Antibody edits against a LytTR family transcriptional regulator

An isoleucine on one strand of the target made backbone hydrogen bonds to neighbouring residues of the starting antibody's light chain. The target was a LytTR family transcriptional regulator from Bacteroidota, and the binder was an Fv with heavy (HC) and light (LC) chains, each numbered sequentially. All structures and binding effects here were computed, and only experiments could confirm them.

Target sequence: MIHISRSLPLPRPELVIRLESDASYTNIYYKNQPRPVLMSRTLLHFQRGLPSFWRVSKSALVNPAYVVGIVREDKKYYVRMTDDTLVLIARRRQEETLAALKAISQSD

Starting Fv: VH: EVQLVESGGDLVKPGGSLKLSCAASGFTFSYFVMSWVRQTPDKRLEWVATINPDGSNTYYPDTVKGRFTISRDNAKNTLYLQMSSLKSEDTAMYYCTRFDYPGGPGGDGMDYWGQGTSVTVSS VL: NIMMTQSPSSLAVSAGEKVTMNCKSSQSSNYVFILRTYLAWYQQKPGQSPKLLIYWASNRYSGVPDRFTGSGSGTDFTLTISSVQTEDLAVYYCHQRLSYSSQTFGGGTKLEIK

Predicted starting complex, target first:
């Protein structure tokens, strides 16, 4: 069974693990749901409304609150999320993503 | 009240098969990552298998990969462990466990454990 | 693969004494940077299942008395009981998870009360 939400307001940031583009739609992965919620909005729409989230590639927006760290495999870099998902970091975003993680680590 | 109740433990011969069950109640089962953890006779704890909430991803250590299959039936609130090609070193108490969510009260720890079901692999 | 080493393997103390036990990990090399340490402590009393005591290295689980303190980071972690009670007789296990496919328990520390 697939649940599709066609018109909802911006999600509550504390409940969202990550967002992933699906053509002109966006999958929103919530911490309390077994399946993503499909939204009829682009990833850019959500990025503008979720300023604390990191855009790690053209297809992915991650919530830093649910990031475990950065993993390197086969010369590619990934953010590992608390749900164990590996999210690819675009080459041009690797340095800024690592710097953002280090800044969070030093502020606690 | 959260409860996890394991069943299906038995005495089996090497090379045999066994299916364990864990009945869950008192929480929304389909929201949680679930695991099997075993305790060997020398009291060491060993992780055995993990399954994500919708069952689409399963995880195993090399010691059991290819021999054990974790599965779940969210309609029945039941977790399973299918064991095959059993060895004497698989003898243990098998626990069903629940991982909490990130940011939950248990902070991604295994906050609930069943009482266990005993598996003995012996000639 | 994570190796988890706990020390001491056992100890005996009088009620009211302070107890410290240690857990050391051999961290996997494929992480470039680890932001969150999924290190937990479990208490197993005789005849019982393990119970979650500490998560994220230093956070007490609900209902855990203040005398239990988790600390440490990186590869070295400590569980401290500031004033041991008779009901604290148990084996204590640390557990680290780098991913759902990379999880390891320590060998345990047995605490006895004289």

That isoleucine was target I70. CDR-L1 ran along its strand, from V68 to R72, and reached the target helix carrying L98 and L101, while the HC met the target loops around K31 and T82. Each mutant was built from and compared with the template, the best design so far.

The first mutant, HC P102S with LC N30W and L35F, was predicted to bind much more weakly. HC S102 traded packing on target Y66 and T82 for K31, and LC W30 lost the backbone bond to target R72. LC F35 kept the leucine's contacts, but nearby LC F33 lost target L98 and LC R36 lost target P64. The larger rings may have displaced CDR-L1, though no edit could be blamed alone.

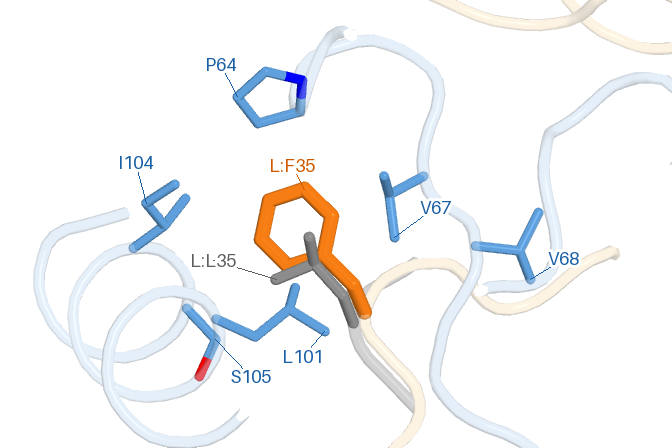
LC L35F near target V68, L101, I104 and S105, with the old side chain gray, the new one orange and target residues blue. Here and below, any dashes link polar atoms that lie close in one sampled model; a bond that most other predictions lack is treated as absent in the text.

With LC F33W and I34N, computed binding went down sharply, and no reliable pose emerged. LC F33 had bonded to the target I70 backbone and lain against helix residues L98, L101, K102 and S105, whereas LC I34 had only grazed target V68 and G69. Extra bulk at the helix or an altered loop shape could have been responsible.

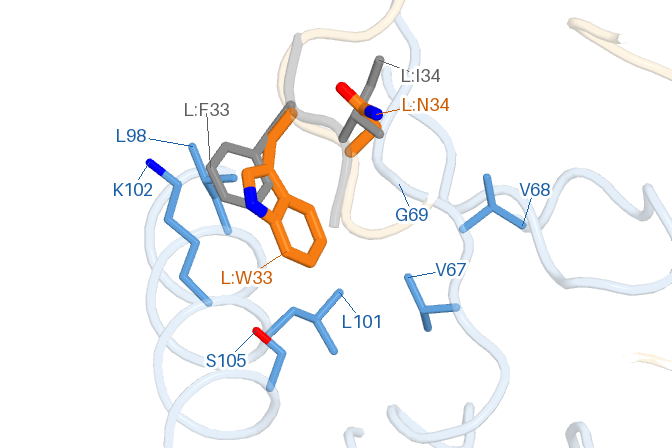
LC F33W and I34N beside target V68, G69, L98 and L101.

HC P53S and D54K with LC Y31H made binding far less likely, by the model, and left the pose uncertain. HC P53 had rested on target P34, and HC D54 had brushed P34 and R35. LC Y31 had covered target V68, G69 and V71 and hydrogen-bonded to R80. Histidine's shorter reach, or a lysine near target R35, might have hurt.

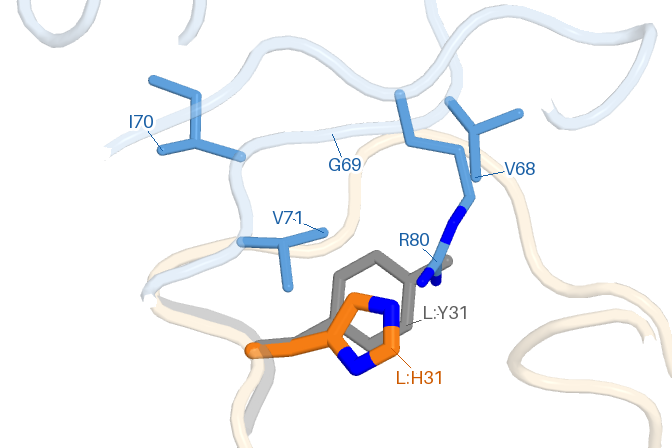
LC Y31H near target V68, G69, V71 and R80.

LC V32D alone was predicted to be very harmful, and the Fv could not be placed with confidence. The valine had paired its backbone with target I70 and packed against I70 and Y77. Aspartate probably put a charge into a hydrophobic spot, and it also favors strand geometry less than valine does.

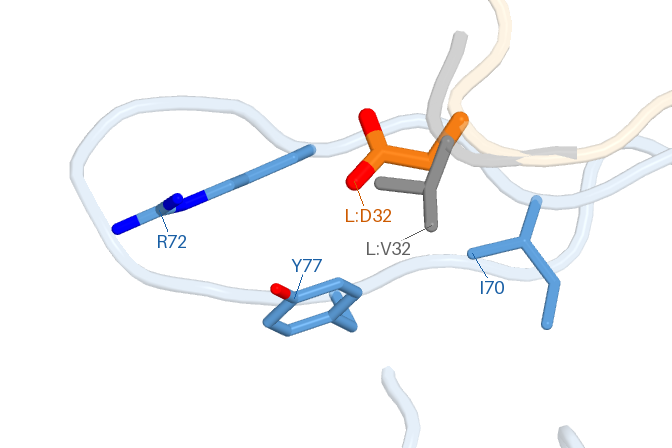
LC V32D beside target I70, R72 and Y77.

For LC Y31T, the predicted effect was negative. Threonine only grazed target I70 and V71, giving up the tyrosine's packing and its hydrogen bond to target R80. A small hydroxyl side chain seemed unable to replace a ring that spanned the strand.

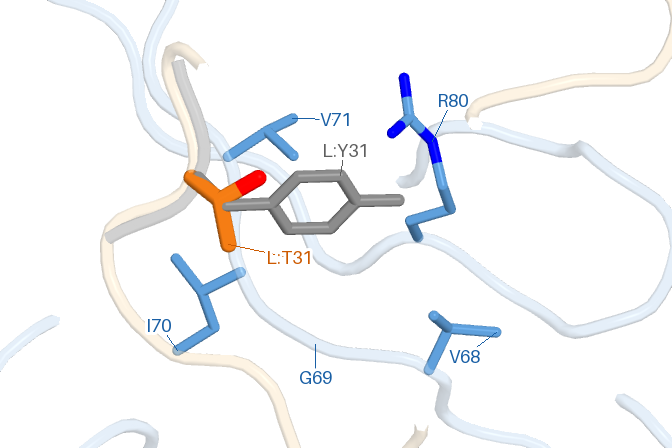
LC Y31T with target V68, G69, I70, V71 and R80.

HC D54T with LC Y31D and Y38W was predicted to bind far more weakly, with no dependable pose. HC D54 had been peripheral, while LC Y38 had packed on target V68 and T82. Aspartate at LC 31 might have attracted target R80, but it lacked the ring. The result fitted the threonine mutant, although the other edits could have contributed.

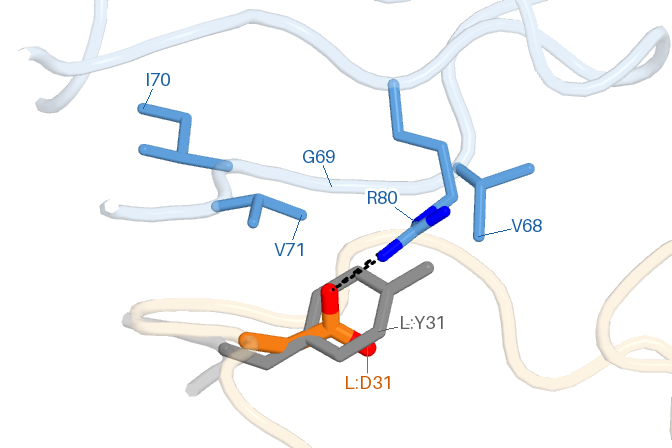
LC Y31D near target V68, V71 and R80.

Computed binding went up with HC P102G. The proline had packed on target Y66 and T82, and glycine instead made a backbone hydrogen bond to T82. HC D100 gained a salt bridge with target K31, and HC G103 a backbone bond to it. Glycine's flexibility and free amide plausibly let CDR-H3 settle against these loops. This mutant became the template.

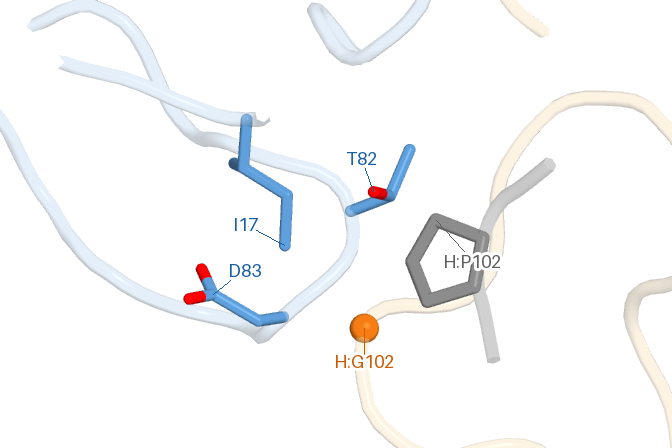
HC P102G near target I17, T82 and D83, with the old binder laid onto the new pose.

HC G102P with G103S had a strongly negative predicted effect. The backbone bonds from these positions to target T82 and K31 disappeared. Proline packed on target K31 and Y66, serine found no lasting partner, and a new salt bridge from HC D54 to target R35 evidently did not compensate. This supported glycine at HC 102, without separating out the serine's cost.

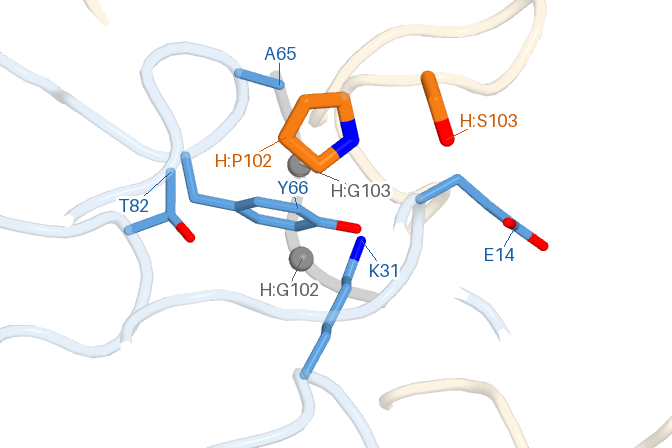
HC G102P and G103S near target K31, Y66 and T82, with the old binder laid onto the new pose.

LC N30S left computed binding about unchanged, and the template stayed. Asparagine had packed on target V71 and hydrogen-bonded to E73, while serine held no steady contact. Those interactions apparently added little.

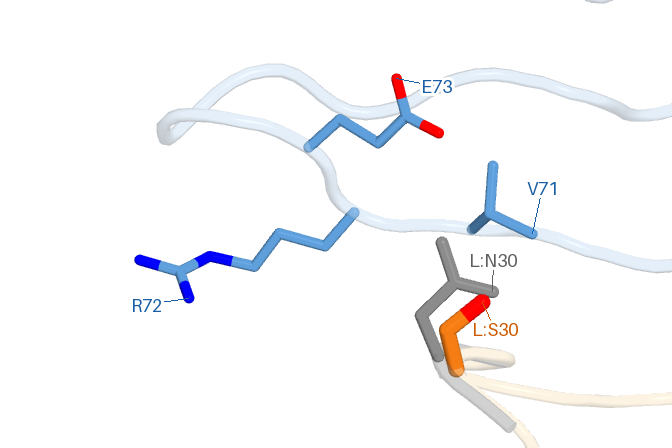
LC N30S beside target V71, R72 and E73.

The mutant with LC V32L, F33Q and R36F was much less likely to bind, by the model. LC L32 and Q33 kept their backbone bonds to target I70, but leucine stopped packing on it, and glutamine retained only L101 of the target helix. LC F36 lost all the arginine's bonds to the backbone of target P64, A65 and V68. Phenylalanine has no side-chain donors to offer those carbonyls, which probably added to the damage.

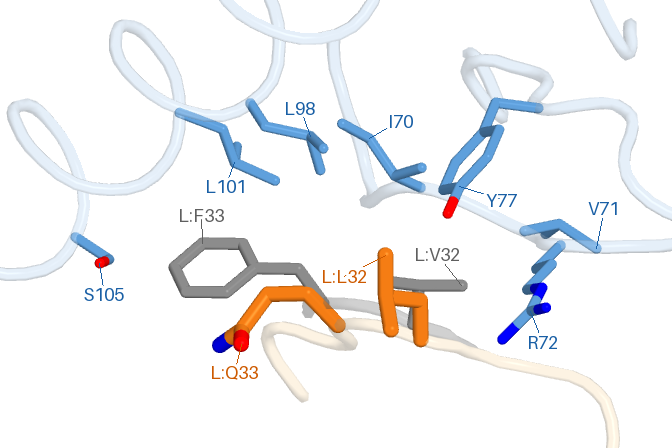
LC V32L and F33Q near target I70, Y77, L98 and L101.

HC G107N with LC F33E and Y38Q was predicted to bind more tightly. HC 107 had no steady target contact before or after, and LC Q38 packed on target V68 as the tyrosine had. LC E33 kept the bond to target I70 and the packing on L98, L101 and K102, losing S105, and HC Y101 lost its packing on target N32. The contacts did not explain the gain. All three edits entered the template.

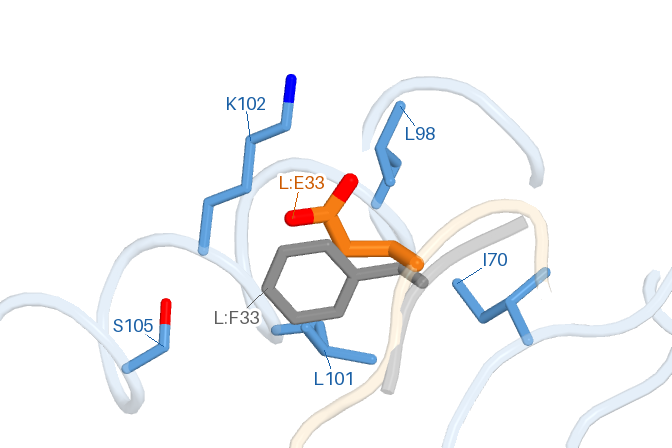
LC F33E beside target I70, L98, L101, K102 and S105.

After HC Y101H with LC R36W and S99H, computed binding went down steeply. HC Y101 had packed on target I17, K31, T82 and D83 and bonded to K31 and N32, but histidine barely reached the surface. LC W36 kept bonds to target V67 and V68 while losing P64 and A65. LC H99 added packing on target R80, which seemed small beside these losses.

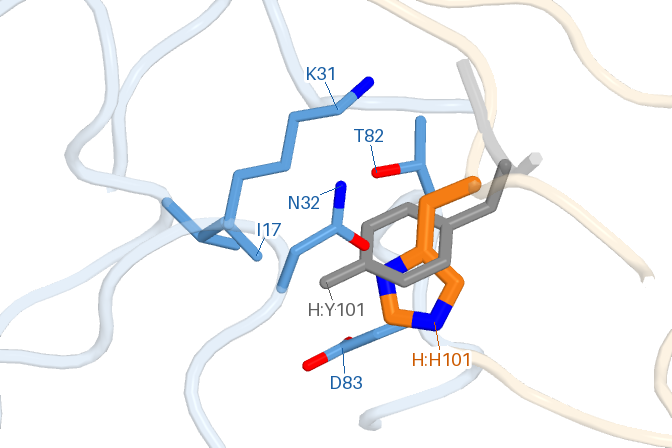
HC Y101H among target I17, K31, N32, T82 and D83.

The predicted effect of HC P53Q with LC E33F was positive. HC P53 had no steady contact in this template, whereas glutamine hydrogen-bonded to the target K31 backbone and packed on P34. LC F33 touched the same residues as the glutamate, though its ring may have suited the target's leucines better. HC Y101 also gained target Y66. Neither edit could be credited alone, and both were carried forward.

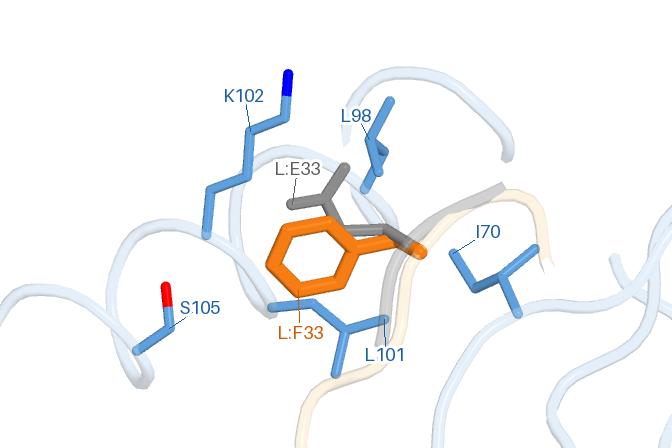
LC E33F beside target I70, L98, L101 and K102.

HC Y31T was predicted to be harmless, but offered no clear gain and was not kept. Threonine packed on target N32 just as tyrosine had, suggesting that this contact needed no ring.

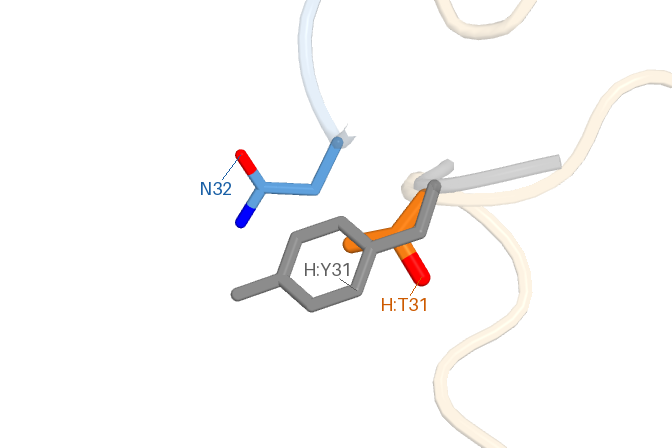
HC Y31T next to target N32.

With HC P105V, predicted binding held roughly level, leaving the template as it was. Valine kept the packing on target L15 and added packing and a backbone bond at K31, and HC D54 gained a salt bridge to target R35. However, HC G103 lost its bond to target K31 and LC R97 its salt bridge to target D84, so the changes may have cancelled.

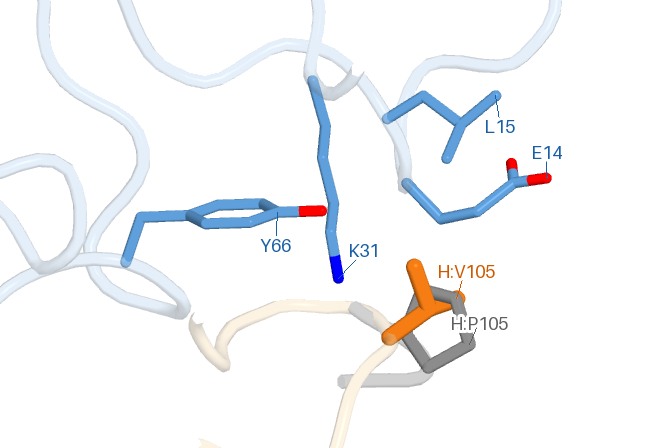
HC P105V near target E14, L15, K31 and Y66.

HC D100S with LC N30E and I34P was predicted to bind more weakly. HC S100 replaced the salt bridge to target K31 with a hydrogen bond to N32, and HC Y101 lost target I17 and a bond to K31. LC E30 left target V71, R72 and E73 for a salt bridge with R80, while LC P34, like the isoleucine, only skimmed target V68 and G69. A looser hold around target K31 was one possible cause.

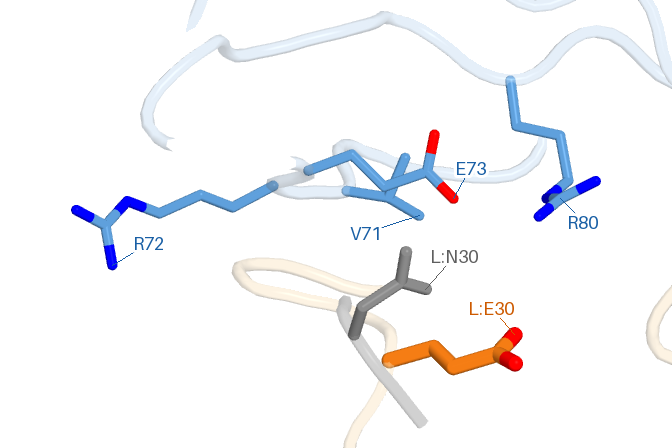
LC N30E near target V71, R72, E73 and R80.

The best design carried HC P53Q, P102G and G107N with LC Y38Q. It was predicted to bind much more tightly than the start, with a confidently modelled interface.

Final Fv: VH: EVQLVESGGDLVKPGGSLKLSCAASGFTFSYFVMSWVRQTPDKRLEWVATINQDGSNTYYPDTVKGRFTISRDNAKNTLYLQMSSLKSEDTAMYYCTRFDYGGGPGNDGMDYWGQGTSVTVSS VL: NIMMTQSPSSLAVSAGEKVTMNCKSSQSSNYVFILRTQLAWYQQKPGQSPKLLIYWASNRYSGVPDRFTGSGSGTDFTLTISSVQTEDLAVYYCHQRLSYSSQTFGGGTKLEIK

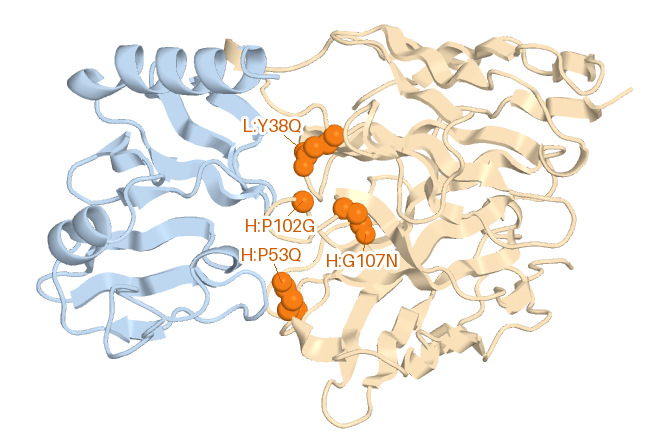
The whole final complex, with the target pale blue, the binder pale orange and side chains that differ from the start as orange spheres.

The predictions favored a CDR-L1 whose backbone paired with target V68 and I70 through LC 32, 33, 35 and 36. The clearest side-chain preferences were tyrosine at LC 31, covering the strand and reaching target R80, and a small hydrophobic residue at LC 32, against target I70 and Y77. LC F33 and L35 lay on the target helix, although glutamate was tolerated at LC 33. Arginine at LC 36 supplied donors for the target loop around P64.

On the HC side, the predictions favored glycine at 102 for backbone bonding to target T82. The best design gathered HC Q53, D100, Y101 and G103 around target K31, while LC R97 and Y100 held target D84. HC 31, HC 105 and LC 30 each accepted a substitution. The edits to avoid, by the model, were aspartate at LC 32, a small polar residue at LC 31 and proline at HC 102. Aromatics at LC 36 and histidine at HC 101 also looked unfavorable, though they were only tried alongside other edits.